How does a binder grip a surface where charged and greasy side chains lie next to each other? The site on this CheC-like protein domain-containing protein from Thermococcus poses that problem. Its charged and polar groups need partners if they give up water, while their hydrophobic neighbors need close-fitting cover. The binder is a nanobody, and its structures and binding effects, however plausible, are computed predictions rather than measurements.

Target: MRRVNLVRELLEIALRESLAKIDPSGKMELSEFRVISSSDLVIEGLLEGVSLVGFAIGEGPELIMAFDFENSSAIVSRLLKLKKTGILETYDIRDLMESLLREMGNVIAGQFASRLSNIMGYDLLPSVPFPIKTVDQLERILNFLGGGKRLPVFVGLVHDDHGSNLDVYIIPSAGFIEKLAEHPEPFRRTFRRSRGVEYAR

Starting nanobody: QVQLQESGGGLVQPGGSLRLSCAASGSVSSILEMGWYRQAPGKQRELVAAIDRDGTTSYADSVKGRFTISRDNAKNTVYLQMNSLKPEDTAVYYCTALTNDNYEEYWGQGTQVTVSS

Predicted complex (target, then binder):
């Protein structure tokens, strides 16, 4: 779909630029950015369980970002090993993973919200983090954002040099998708104006 | 904190009608969406209908055209009008609310709906 692909490109660029701002050395990179349906995300939650940390961006909200560690992350593997040897209790692992996701997610969501604010020309502030712990909760959030209709869910895979591989879910509300799609080039024009102003001086 | 109080369940004949009500109290300004789940014996619960602050409604395919959700904003109450009831609609119906405080769901105590001759 042309409109969804336009939104995907805008959100991917915003995320890449956010990561570059956070880590100019390039050790935190976006290696994959794809689209799934909200139905696919619910199916994943039914099969694998739900353990996400979310951030609402904007007052509506305009979108939700949610974070989880990829199963292959070195951090997850290390924590599971410590649990197996009896060094950590079961709930300690889940609490520690949630705490790390809150910290990493806060930094990424904050910068992403800032870049979206510049693109849209109005303040889009991030919330404090909130856990998404059940498929029922996830389904209700998706139903609310979509007004009862399926939504595109944008999925990024973020790698860092510590092996903290993250799945990043970006879920715009149905209304915000329309706003993003109506302005297909504001992101490119914003970056072009910024670079042009710096060079002209 | 949101509290939900359901009413209106009961026994009804096939083809009959029933109206459920759910009154919200407490932090009602935090509510983003209210709705109804149902759970029949031995089955998973399912989202039946929902209505958000803007009045946007959604329905499960199994109840479209027969059930109508509506909201009275002045009373912080949602209604589920259930028409053309079938034995398959027999379940415990739970009122729910999704809030903007941690995106938590709040649940009522449930009300039994039985469709039987």

Numbering is sequential along each chain, not by an antibody scheme, and all residues above 117 belong to the target. Every swap is in the nanobody, and each mutant is built on and compared with the current lead, the best design so far.

A target helix presents Asp136, Gln137, Glu139, Arg140, Ile141, Asn143 and Phe144. At the start, the nanobody's CDR1, CDR3 and framework converge on Arg140, while CDR2 reaches Gly147 and Gly148 in a loop.

## Met34Thr and Glu105Asp

The mutant carrying Met34Thr in CDR1 and Glu105Asp in CDR3 ranks better and becomes the current lead. Residue 34 only grazes Arg140 in either form. The shorter Asp105 still lies against Arg140 but loses the glutamate's salt bridge. Nearby, framework Tyr37 replaces the nanobody's Glu33 in hydrogen bonding to Asn143. These shifts do not clearly explain the gain, though they suggest that the lost bridge is dispensable.

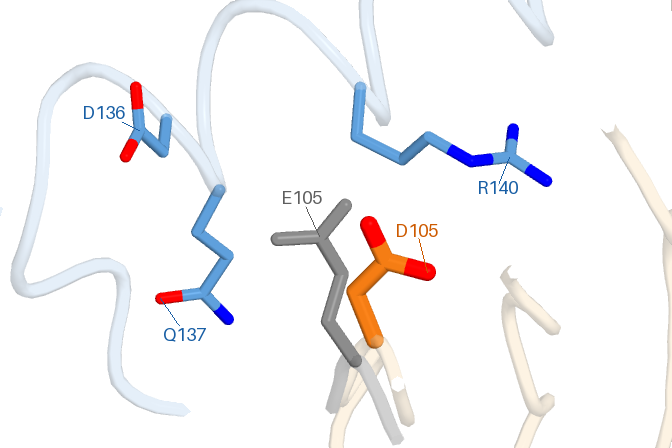
Glu105Asp beside target Asp136, Gln137 and Arg140, with the old side chain gray, the new one orange and target residues blue. Dashes in these pictures mark polar contacts in a single prediction; the description keeps to bonds found in a majority of the models.

## Thr96Trp and Leu98Met

Two CDR3 swaps, Thr96Trp and Leu98Met, are together predicted to be severely damaging. In the current lead, Thr96 hydrogen bonds to Arg140, and Leu98 nestles against Arg140, Ile141 and Phe144. The mutant yields no reliable bound structure. Replacing a small hydroxyl-bearing side chain with an indole could crowd the arginine, but the loss of leucine's branched shape may also matter.

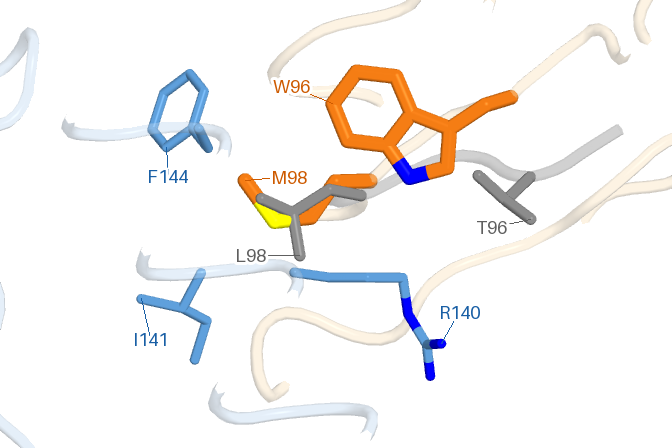
Thr96Trp and Leu98Met near target Arg140, Ile141 and Phe144.

## Glu104Ala

With Glu104Ala alone, the nanobody is predicted to bind better, and the swap is kept. This CDR3 position merely brushes Gln137 before and after, and framework Arg45 gains packing against Asp136. Removing an unpaired negative charge near the helix's acidic residues may help, although the contacts offer little direct evidence.

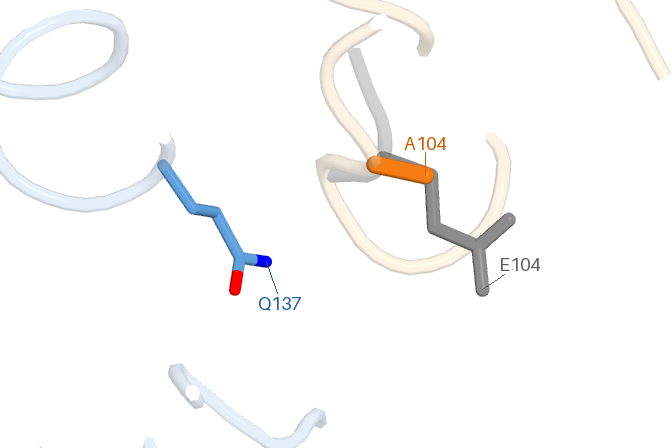
Glu104Ala beside target Gln137.

## Asp101Pro and Tyr103Phe

Combining Asp101Pro with Tyr103Phe in CDR3 ranks far worse. Asp101 has no lasting target contact, whereas Tyr103 fills a hydrophobic patch formed by the target's Ala56, Ile64, Phe130 and Ile141, and its backbone hydrogen bonds to Gln137. The mutant cannot be placed with confidence. Proline restricts the backbone and might distort the loop, but this pair does not separate the two effects.

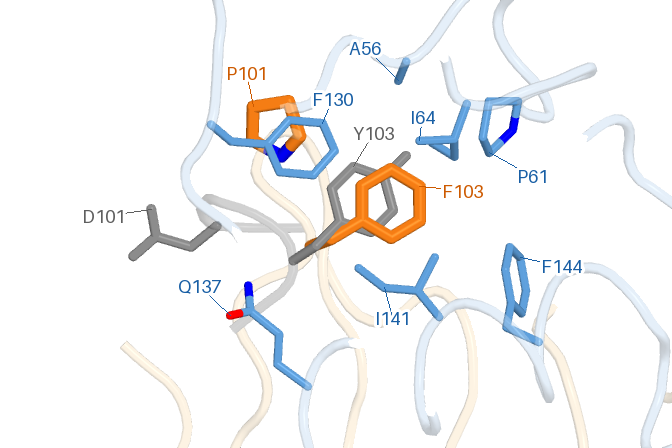
Asp101Pro and Tyr103Phe with target residues including Ile64, Phe130, Gln137 and Ile141.

## Glu33Ser, Asn100Lys and Tyr103Phe

The trio of Glu33Ser, Asn100Lys and Tyr103Phe is predicted to be advantageous, and all three pass into the current lead. In CDR1, Ser33 gives up the glutamate's salt bridge to Arg140 and its contact with Phe144, but keeps the backbone hydrogen bond to Arg140 and adds another hydrogen bond there. The nanobody's Tyr37 switches from Asn143 to Glu139, and its Ser58 bonds to Asn143.

Phe103 retains the tyrosine's contacts and adds the target's Pro61, as suits a nonpolar ring in a nonpolar patch. Residue 100 makes no consistent contact in either form. No single swap can claim the gain, but Phe103 is evidently acceptable, which points to proline as the earlier difficulty.

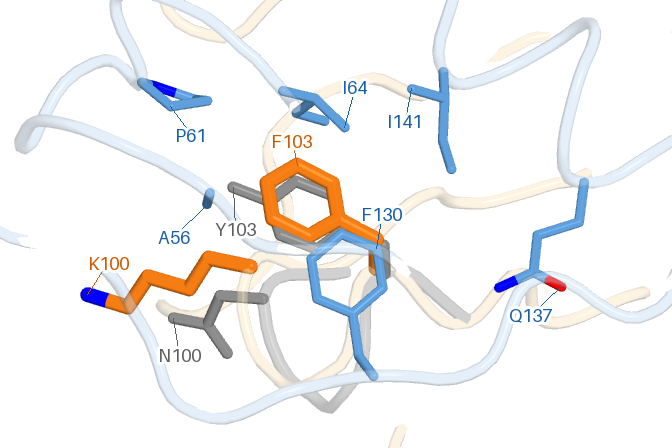
Tyr103Phe and Asn100Lys with target residues including Pro61, Ile64, Phe130 and Ile141.

## Ser33Arg

On its own, Ser33Arg is predicted to bind far worse. Serine's hydrogen bonds to Arg140 give way to a model with no dependable binding position. A long, positive side chain beside the target's arginine probably brings both crowding and repulsion.

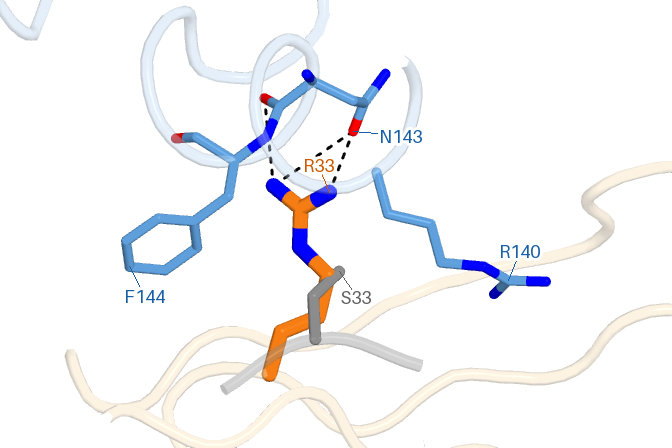
Ser33Arg near target Arg140, Asn143 and Phe144.

## Ser33Trp and Ala50Glu

Ser33Trp, paired with Ala50Glu in CDR2, ranks far below the current lead. Ser33 bonds to Arg140 and Ala50 lies just within reach of Asn143, but the mutant has no trustworthy docked structure. Both swaps add bulk along the helix, and one adds a charge that may be hard to bury. Either could be responsible.

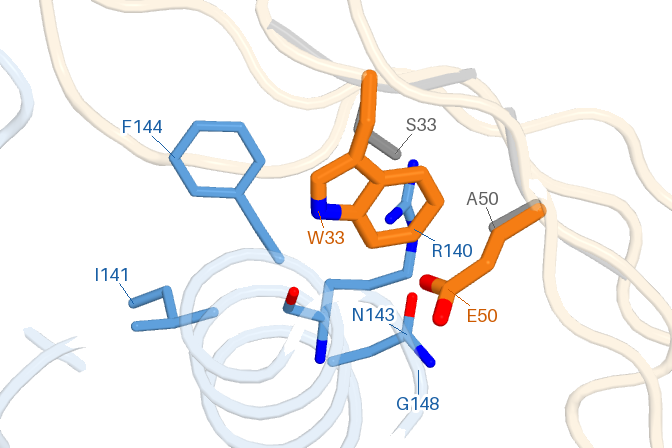
Ser33Trp and Ala50Glu laid onto the earlier design's pose, near target Arg140, Asn143 and Phe144.

## Gly35Val and Leu98Ser

A large loss in predicted binding follows Gly35Val in CDR1 together with Leu98Ser. Gly35 scarcely meets Arg140, while Leu98 covers Arg140, Ile141 and Phe144. No convincing complex emerges for the mutant. Serine would leave those hydrophobic surfaces poorly covered, and valine may demand room that glycine leaves free.

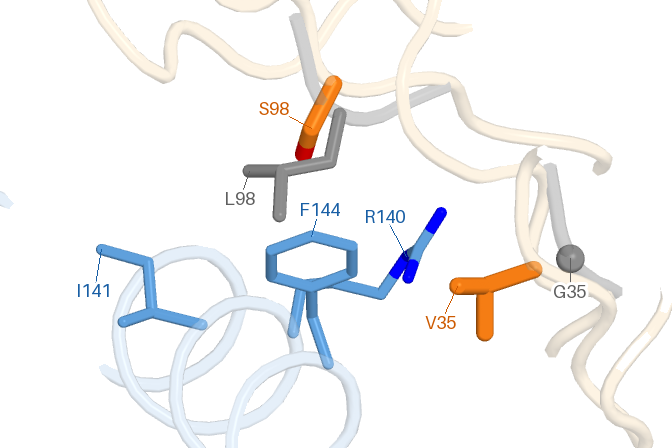
Gly35Val and Leu98Ser laid onto the earlier design's pose, near target Arg140, Ile141 and Phe144.

## Leu32Ile, Gly35Leu and Asp52Asn

This mutant, with Leu32Ile, Gly35Leu and Asp52Asn, ranks far worse. Residues 32 in CDR1 and 52 in CDR2 still touch Phe144, and Asn52 adds a hydrogen bond to its backbone. Leu35 now presses on Arg140. Meanwhile the nanobody's Thr96 loses its bond to Arg140, Leu98 leaves Phe144, and Leu47 leaves Asn143. Bulk at 35 may disturb the surrounding fit, so that new contacts come at the expense of established ones.

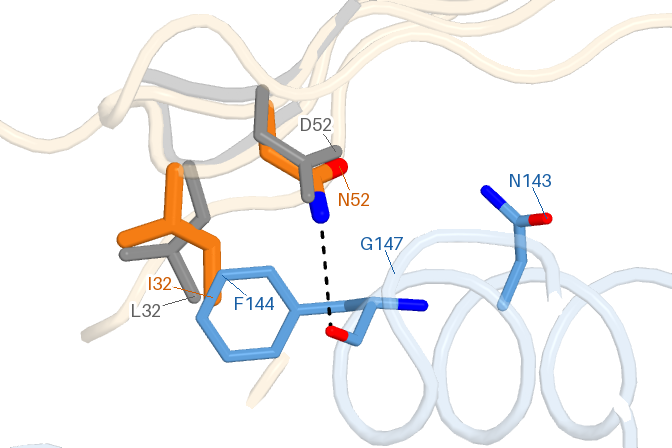
Leu32Ile and Asp52Asn near target Asn143, Phe144 and Gly147.

## Thr57Gly and Phe103Leu

Thr57Gly with Phe103Leu is predicted to bind worse. In CDR2, residue 57 loses a faint contact with Gly147. Leu103 keeps Ile64, Phe130 and Ile141 of the target and the backbone bond to Gln137, but no longer reaches the target's Ala56 or Pro61. Poorer filling of the patch could account for the decline, as could a more flexible CDR2.

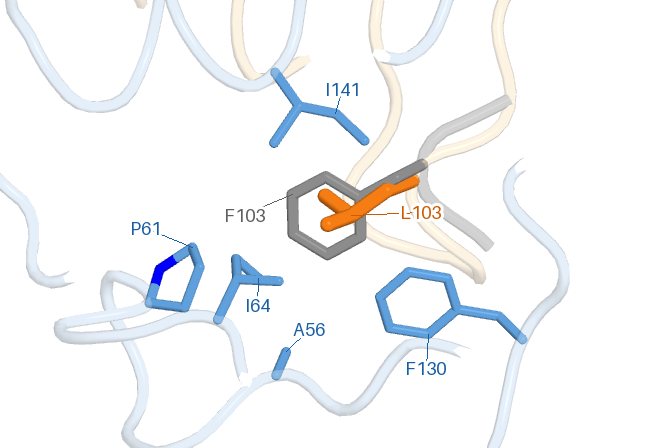
Phe103Leu among target Ala56, Pro61, Ile64, Phe130 and Ile141.

## Leu32Met and Ser58Asn

The swaps Leu32Met and Ser58Asn are predicted to be tolerated, ranking about level with the current lead, which stays. Methionine covers Phe144 as leucine does. Asn58, in CDR2, trades serine's hydrogen bond to Asn143 for packing on Gly147 and Gly148. The nanobody's Tyr37 and Thr96 also lose hydrogen bonds, while Ser33 and Thr96 gain packing, so the changes may roughly cancel.

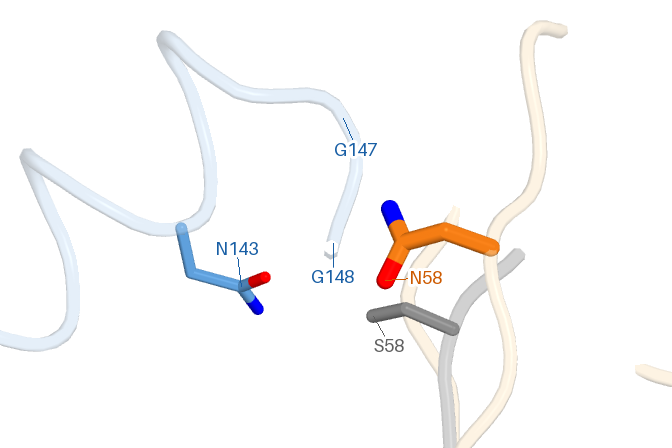
Ser58Asn near target Asn143, Gly147 and Gly148.

## Ser33Ala, Asp52Glu and Ser58Gly

Taken together, Ser33Ala, Asp52Glu and Ser58Gly are predicted to be highly damaging. The original serines hydrogen bond to Arg140 and Asn143, and Asp52 rests on Phe144. The mutant's placement is too uncertain to read contacts from. Removing both hydroxyls while lengthening an acid beside an aromatic ring plausibly costs more than the interface can absorb.

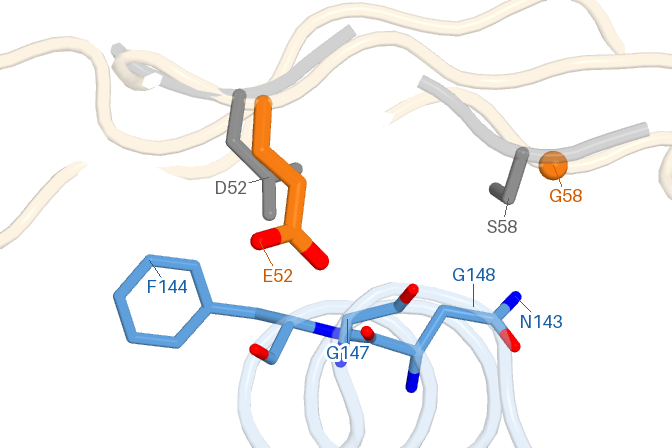
Asp52Glu and Ser58Gly near target Asn143, Phe144, Gly147 and Gly148.

## Thr56Lys and Phe103Met

The nanobody bearing Thr56Lys and Phe103Met ranks worse. Its Thr56, in CDR2, sits against Gly147, a contact that lysine does not hold. Met103 preserves the phenylalanine's contacts except for the target's Ala56, and Lys100 gains a salt bridge to the target's Glu59. That bridge apparently fails to offset the lost packing.

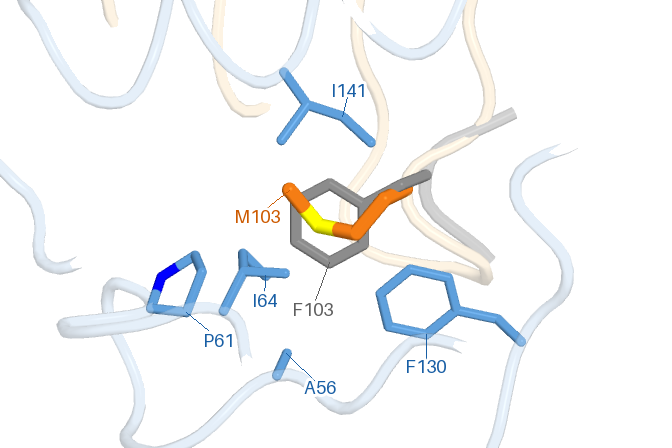
Phe103Met among target Ala56, Pro61, Ile64, Phe130 and Ile141.

## Ser33Glu

Restoring the starting residue with Ser33Glu is predicted to bind far worse. Glutamate touches Phe144 but loses serine's hydrogen bonds to Arg140 and does not regain its original salt bridge. The nanobody's Tyr37, Asp105 and Trp107 also let go of Glu139, Gln137 and Asp136, respectively. Since earlier leads accommodate Glu33, its fit seems to depend on the rest of the design.

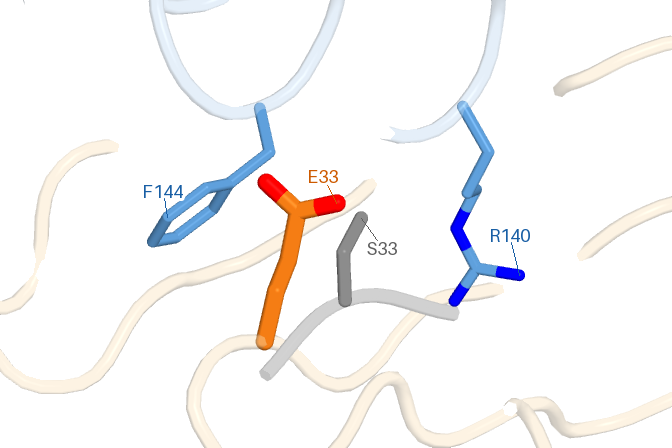
Ser33Glu near target Arg140 and Phe144.

## Asp101Glu and Phe103Met

Asp101Glu alongside Phe103Met ranks better, and both swaps are kept. Neither acid at 101 holds a stable target contact. Flexible, nonpolar Met103 fits against the target's Pro61, Ile64, Phe130 and Ile141 and keeps the backbone bond to Gln137, losing only the target's Ala56. These contacts do not explain the gain. Methionine's opposite outcomes with different partners suggest that Thr56Lys is harmful, that Asp101Glu helps, or both.

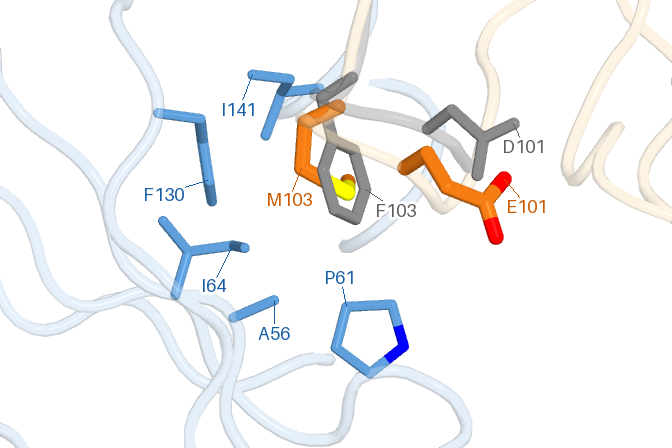
Phe103Met and Asp101Glu with target Ala56, Pro61, Ile64, Phe130 and Ile141.

## What the site asks of a binder

This last mutant is the best overall, ranking far better than the start with a confidently predicted interface. It carries Glu33Ser, Met34Thr, Asn100Lys, Asp101Glu, Tyr103Met, Glu104Ala and Glu105Asp.

Final nanobody: QVQLQESGGGLVQPGGSLRLSCAASGSVSSILSTGWYRQAPGKQRELVAAIDRDGTTSYADSVKGRFTISRDNAKNTVYLQMNSLKPEDTAVYYCTALTKENMADYWGQGTQVTVSS

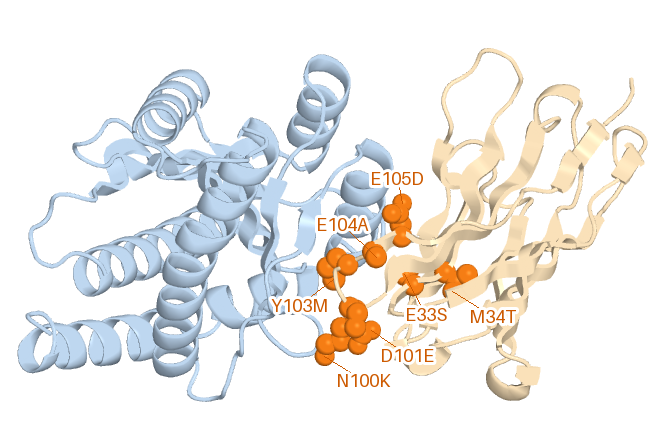
The final complex, with the target pale blue, the nanobody pale orange and side chains that differ from the start as orange spheres.

Around Arg140, the predictions favor small, neutral hydrogen-bonding residues, Ser33 and Thr96, over the starting salt bridges. They favor hydrophobic cover from Leu98 on Ile141 and Phe144, and from leucine or methionine at 32 on Phe144. Position 103 suits methionine or phenylalanine, reaching across the target's Pro61, Ile64, Phe130 and Ile141 while its backbone bonds to Gln137.

At the edges, the final model pairs the nanobody's Arg45, Tyr37 and Lys100 with the target's Asp136, Glu139 and Glu59, respectively, and rests Thr56 on Gly147. Alanine is favored over glutamate at 104.

The clearest thing to avoid in this design is a long, charged side chain at 33. Mutants with bulk at 35 or 96, proline at 101, lysine at 56 or a replacement for Leu98 also rank worse, though each of those swaps comes with others, so the warnings are less certain.